Scientist: The target is the phasin protein from Bauldia litoralis, and residues are numbered sequentially along each chain.
Target sequence: MKDFDDFVADVLEGVKALAVGALKDYTQQLTTDAGSFLESTQEKVERWGNALAEGQLTAQEFSFLMKSQKDLAILASLAAAGITAARLKRLRDDLMELIIGRAIGFFAPGG
Starting nanobody sequence: DVQLQASGGGSVQAGGSLRLSCVASQNTAIFKILGWYRQVPGSQRERVALIIGNTLLYAGSVEGRFTISRDNAKNSIYLQMNNLKPEDSAVYYCRAKGSNDYWGQGTQVTVSS

Co-folded model of the target and the binder:
């Protein structure tokens, strides 16, 4: 259907919109980490996204599977920049919710 | 229509370096996705490195060894490949995607042990 790299580009646009105000100084780190996560998990994301599109997964089940990814330590660049563990956890959660929402719209736009 | 011309491939011993170039017939700044992909016969084409907006992304197998860059004044994108390994041997294709999807003709990279 759509190219996975198009999905990656769509997510990165969302991350840039998220990285305003207090997060503006971390825009590059956030986009790099989000993109790297998606590239490293492409097979799983495509498989689960296609299952969502075919009605084999609900949006809730898809969200649960995405959140189960142990690579949620994807903010390695921000950790190297000295961001606290508590702030990293909040950013990681926000980033994952963004990714899940964009993925649902990308793979199953008609529901 | 956009023409992409890839060059810079060749044969090199493991540990060596090569620099690939891809020249577009039009301004590369208009494209959403610029990148390098590679293909070994019998396999699907795989992503090597991308430029999406101002974000650079790399396949895990090449991170730290390869650097993608662009020069908008020359309508070009580049792939600097250092510390080459035999598993890097492939035909390398550049890509420019926006409203349409354009691919270069490829340049062969061969890394001998």
No laboratory test stands behind any of this: the structures and the effects on binding are all computed.

Scientist: Does the K32H, G53D variant, with replacements in CDR1 and CDR2, represent an improvement in binding to the target?

Colleague: No, a large regression is predicted, so the starting design remains the running best. There, binder K32 forms a salt bridge with target D6 and packs against target A9, while binder G53 only grazes target K16. The model can't place H32 or D53 reliably, so the contacts don't explain the drop, and nothing here separates the two replacements.

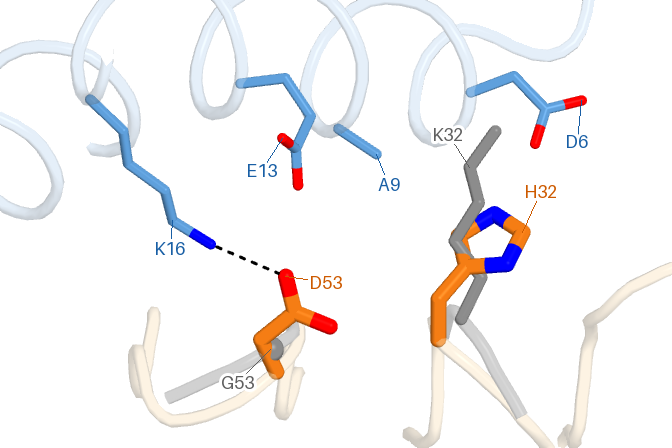
Close-up of K32H and G53D, with the old side chains in gray, the new ones in orange and target residues, including D6, A9, E13 and K16, in blue. Only one of the repeated predictions is pictured each time, with dashes for its possible hydrogen bonds; the text goes by what most predictions agree on, which may be fewer bonds.

Scientist: Is L57V, in CDR2, an upgrade?

Colleague: No, a downgrade by the model's estimate, and it isn't kept. L57 lies against target G35 and E39. V57 gets no dependable placement. Valine is smaller than leucine, so it may fill less of the space there, but that is an inference.

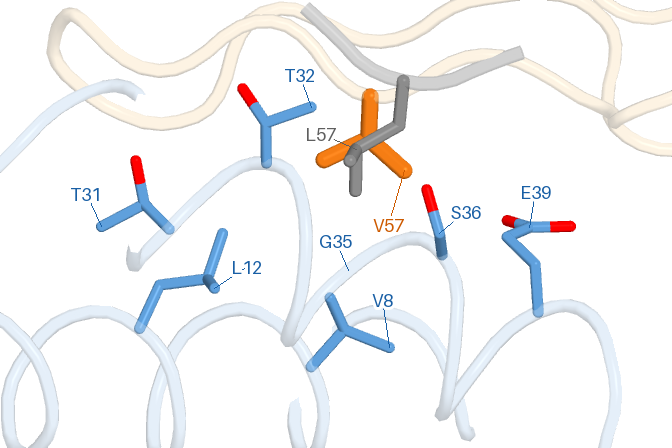
Close-up of L57V, with target residues including L12, T31, G35 and E39.

Scientist: One position back, I'm worried L56K might wreck binding. Should I be?

Colleague: No, predicted binding stays about the same, and the running best doesn't change. L56 makes only slight contact with target T32, and so does K56. A side chain that touches so little of the target probably has little influence, even when a greasy one becomes charged.

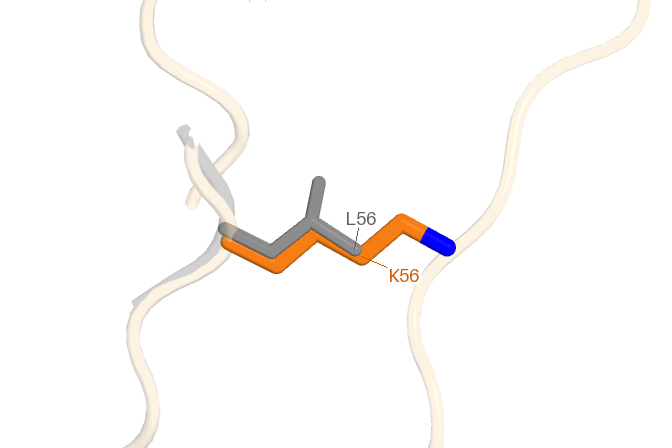
Close-up of L56K, where no target residue is close enough to be drawn.

Scientist: Does the I52V variant, also in CDR2, retain less affinity for the target than the running best?

Colleague: Yes, it is predicted to retain less, so I52 stays. The contacts don't really say why. Isoleucine and valine both pack on target A9 and L12. Elsewhere, binder K97 gains a salt bridge with target D3, while binder R47 no longer packs on target E39.

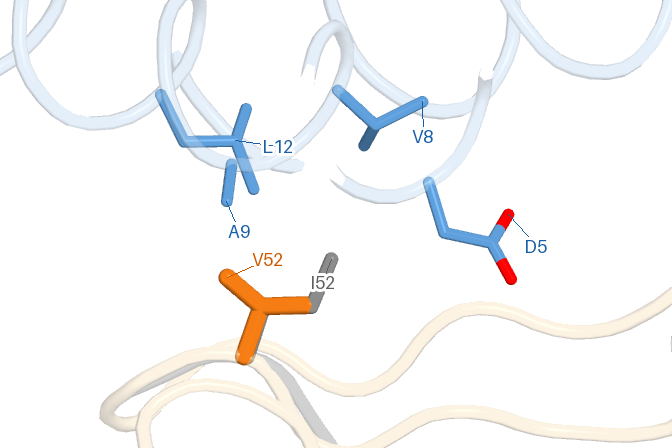
Close-up of I52V, with target residues D5, V8, A9 and L12.

Scientist: Does I33Y, in CDR1, make this binder a better binder?

Colleague: Yes, the model expects it to, and this variant becomes the running best. I33 packs on target D5 alone. Y33 keeps that contact, adds packing on A9 and hydrogen-bonds to D6. Binder Y37 now packs on D5 as well. Tyrosine probably suits the spot because it offers both an aromatic ring and a polar hydroxyl.

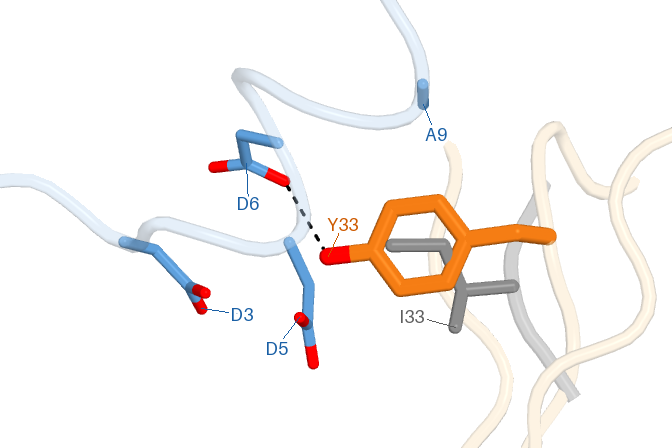
Close-up of I33Y, with target residues D3, D5, D6 and A9.

Scientist: Say whether I52W hurts or helps the binder's binding to the target.

Colleague: Hurts, and badly, according to the prediction. The running best keeps I52, which packs on target A9 and L12. The model finds no reliable position for W52. Tryptophan is much bulkier than isoleucine, so it may simply be too large for this site.

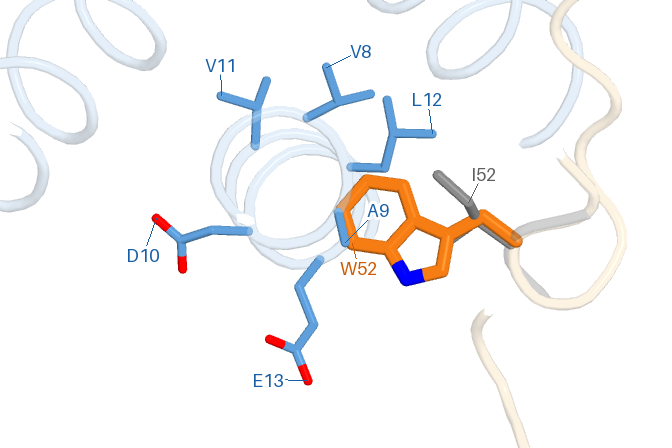
Close-up of I52W, with the variant laid onto the earlier design's pose and target residues including V8, A9, L12 and E13.

Scientist: Does the Y33L variant represent an improvement in binding to the target?

Colleague: No, a large regression is predicted, and Y33 is retained. L33 still packs on target D5, but the packing on A9 and the hydrogen bond to D6 are gone. Leucine has no polar group to offer D6, which likely accounts for part of the loss.

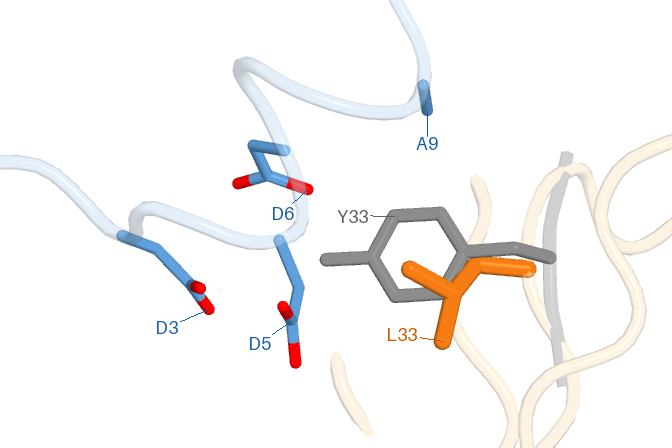
Close-up of Y33L, with target residues D3, D5, D6 and A9.

Scientist: Is K32Q, next door in CDR1, an upgrade?

Colleague: No, more of a sidegrade in the predictions, so K32 stays. In the running best, K32 packs on target A9 and forms a salt bridge with target E13. Q32 keeps the packing and gives up the salt bridge. That suggests the charged contact adds little in this design.

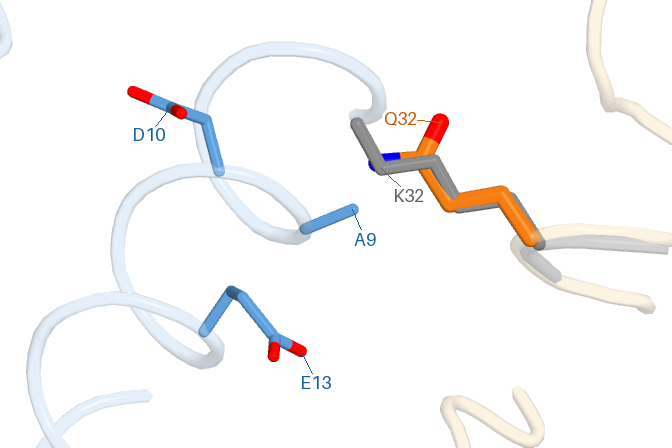
Close-up of K32Q, with target residues A9, D10 and E13.

Scientist: I'm worried T55F, in CDR2, might wreck binding. Should I be?

Colleague: No, the model sees binding as about the same, and T55 remains. T55 packs on target L12 and T31 and hydrogen-bonds to T31. F55 drops that hydrogen bond and packs on L12, T32 and G35. Around it, binder I52 gains packing on V8 and L57 on E39, but binder E63 now sits near E39, a like charge. K32 loses A9, and both Y37 and R47 lose their packing on D5. The gains and losses may roughly cancel.

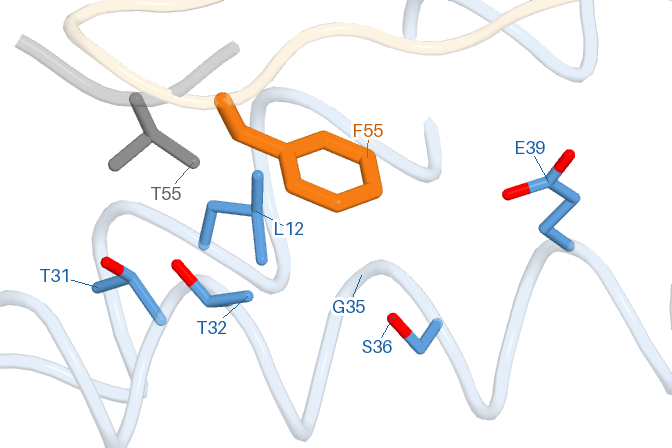
Close-up of T55F, with target residues including L12, T31, T32 and G35.

Scientist: Does the Y33I, G53D variant retain less affinity for the target than the running best?

Colleague: Yes, less is predicted, and neither replacement is kept. I33 still packs on target D5 and A9 but lacks tyrosine's hydrogen bond to D6. D53 forms a salt bridge with target K16, and I52 gains packing on V8. Those additions evidently don't make up the difference in the model. The lost hydrogen bond is a plausible reason, though the pair was never split.

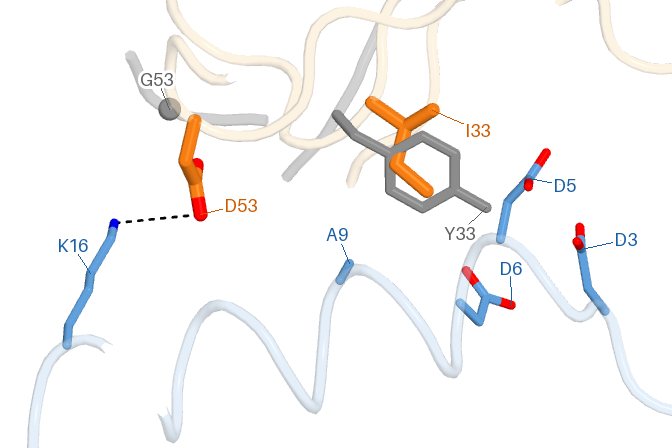
Close-up of Y33I and G53D, with target residues D3, D5, D6, A9 and K16.

Scientist: Does K32D make this binder a better binder?

Colleague: No, a worse one by prediction, so K32 stays. D32 has no lasting contact with the target, losing both A9 and the salt bridge with E13. L57 picks up packing on T32, while T55 loses L12. Aspartate brings a negative charge close to an acidic part of the target, so repulsion is a likely cause. Neutral glutamine did no such harm.

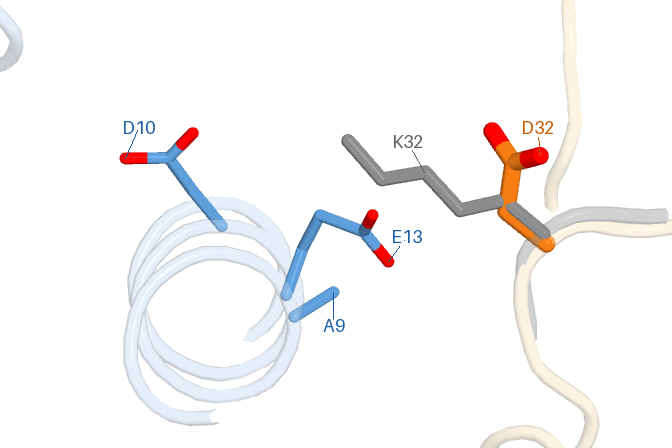
Close-up of K32D, with target residues A9, D10 and E13.

Scientist: Say whether T55Q, Y58F, both in CDR2, hurts or helps the binder's binding to the target.

Colleague: Helps, the model predicts, and both replacements go into the running best. Q55 keeps the hydrogen bond to target T31, adds one to the backbone of L12, and packs on L12 and K16. At position 58, tyrosine and phenylalanine alike just brush target E39. The backbone of L56 now hydrogen-bonds to Q28, and L57 packs on L12. Against that, K32 loses A9, R47 its hydrogen bond to Q42, and L50 its packing on D5. Glutamine's longer polar side chain may explain the gain, but this variant alone can't divide the credit.

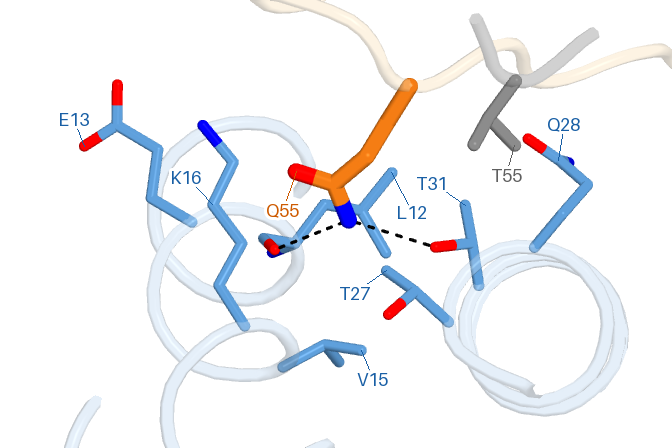
Close-up of T55Q, with target residues including L12, K16, Q28 and T31.

Scientist: Does the L57H, R95K variant, which reaches into CDR3, represent an improvement in binding to the target?

Colleague: No, a large regression is predicted, and the running best stands. In it, L57 packs on target L12 and G35, and R95 forms a salt bridge with target D3. Neither H57 nor K95 is placed with any confidence. Histidine is more polar than leucine and may suit that packing spot poorly, but the share due to R95K is unknown.

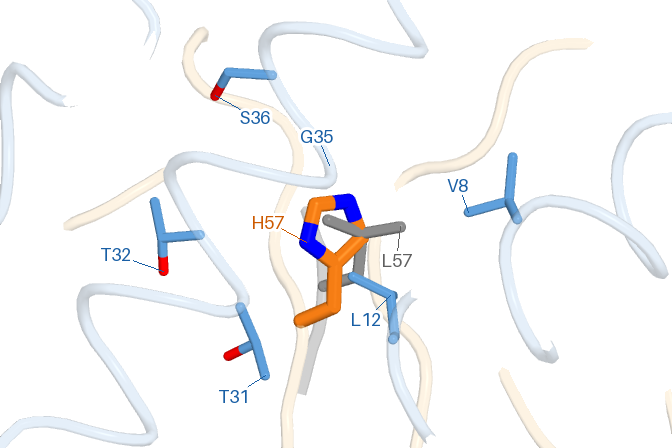
Close-up of L57H, with target residues including L12, T31, T32 and G35.

Scientist: Is I52V an upgrade on the current background?

Colleague: Yes, an upgrade this time, by prediction, and V52 is carried forward. In this background I52 packs only on target A9, whereas V52 packs on A9 and L12, and K32 regains its packing on A9. The same replacement was predicted to be worse in the starting design. Positions 33, 55 and 58 have changed since, so the neighbors probably decide which side chain fits, though which neighbor matters isn't clear.

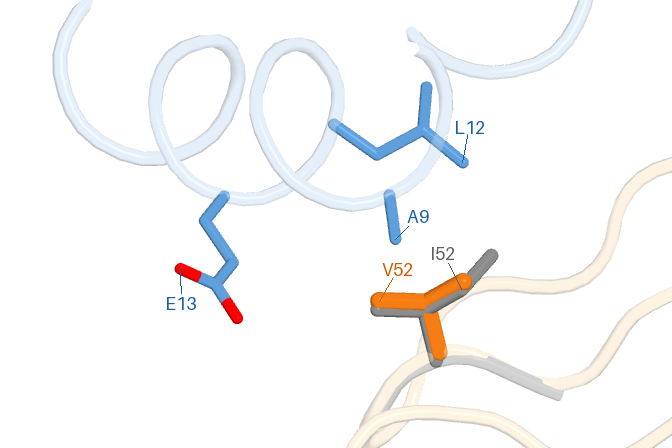
Close-up of I52V, with target residues A9, L12 and E13.

Scientist: I'm worried Q55T might wreck binding. Should I be?

Colleague: Yes, binding is predicted to worsen by a large margin, so Q55 stays. T55 still packs on target L12 and T31, but it loses both hydrogen bonds, to T31 and to the backbone of L12, along with the packing on K16. The backbone bonds from L56 to Q28 and from G60 to E39 vanish too, as does R95's salt bridge with D5. R47 regains its hydrogen bond to Q42, and L50 its packing on D5. With F58 unchanged, this variant isolates position 55. Threonine is shorter, and probably can't cover what glutamine does.

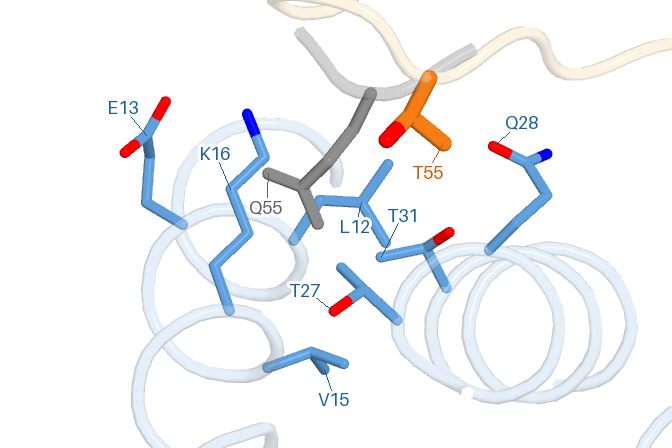
Close-up of Q55T, with target residues including L12, K16, Q28 and T31.

Scientist: Does the Y33N, F58L variant retain less affinity for the target than the running best?

Colleague: Yes, far less is predicted, and neither replacement is adopted. Y33 packs on target D5, D6 and A9 and hydrogen-bonds to D6, while N33 only skims A9. F58 touches E39 lightly, and L58 has no stable contact. V52 gains packing on E13, but K32 loses A9 and R95 loses its salt bridge with D5. Asparagine lacks an aromatic ring, a likely part of the problem, though the pair leaves F58L's share open.

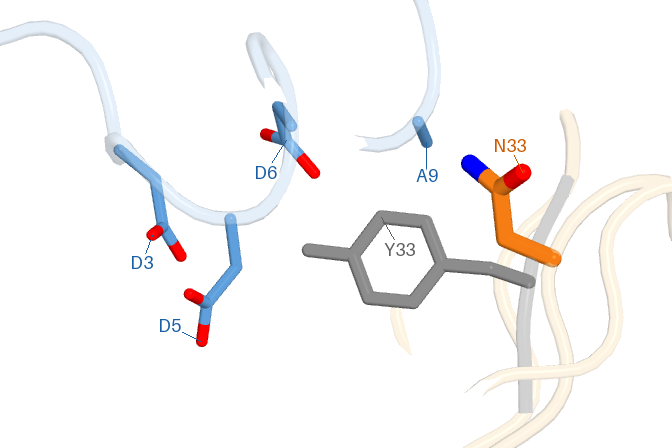
Close-up of Y33N, with target residues D3, D5, D6 and A9.

Scientist: Which design comes out best overall?

Colleague: The one carrying I33Y, I52V, T55Q and Y58F, predicted to bind far better than the starting design.
Final nanobody sequence: DVQLQASGGGSVQAGGSLRLSCVASQNTAIFKYLGWYRQVPGSQRERVALIVGNQLLFAGSVEGRFTISRDNAKNSIYLQMNNLKPEDSAVYYCRAKGSNDYWGQGTQVTVSS

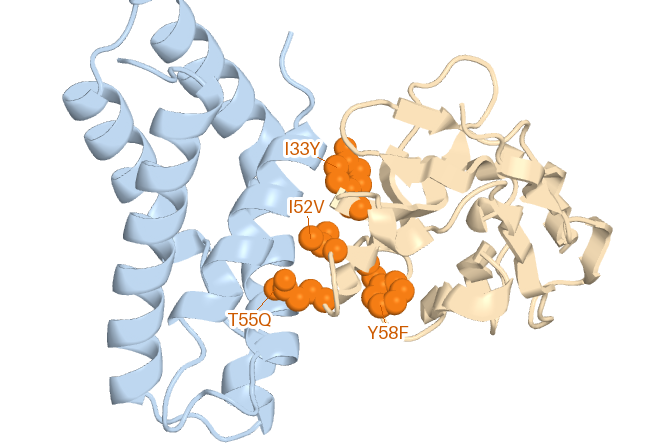
The whole final complex, with the target in pale blue, the binder in pale orange and the side chains that differ from the start as orange spheres.

Scientist: So what does this target want from a binder?

Colleague: The predictions favor matching its acidic end, D3, D5 and D6, with positive or hydrogen-bonding side chains. In the final model, R47, R95 and K97 form salt bridges there, and Y33 combines packing with a hydrogen bond. Tyrosine beats isoleucine and leucine at 33, and asparagine fared badly in a pair. At 32, lysine and glutamine look equivalent, but aspartate should be avoided.

Scientist: And along CDR2?

Colleague: Position 55 favors glutamine, long and polar enough to serve L12, K16 and T31. Position 57 favors leucine, since valine was predicted worse and histidine appeared only in a losing pair. Position 52 wants a modest aliphatic side chain: valine wins only in the later background, and tryptophan is best avoided. Position 56 tolerated lysine, though only before its backbone bond to Q28 appeared.

Scientist: What stays open?

Colleague: G53D, R95K and the changes at 58 were only tried alongside other replacements, so their own effects are unknown. Binder D101 also sits near target D3, a like charge that no variant tested.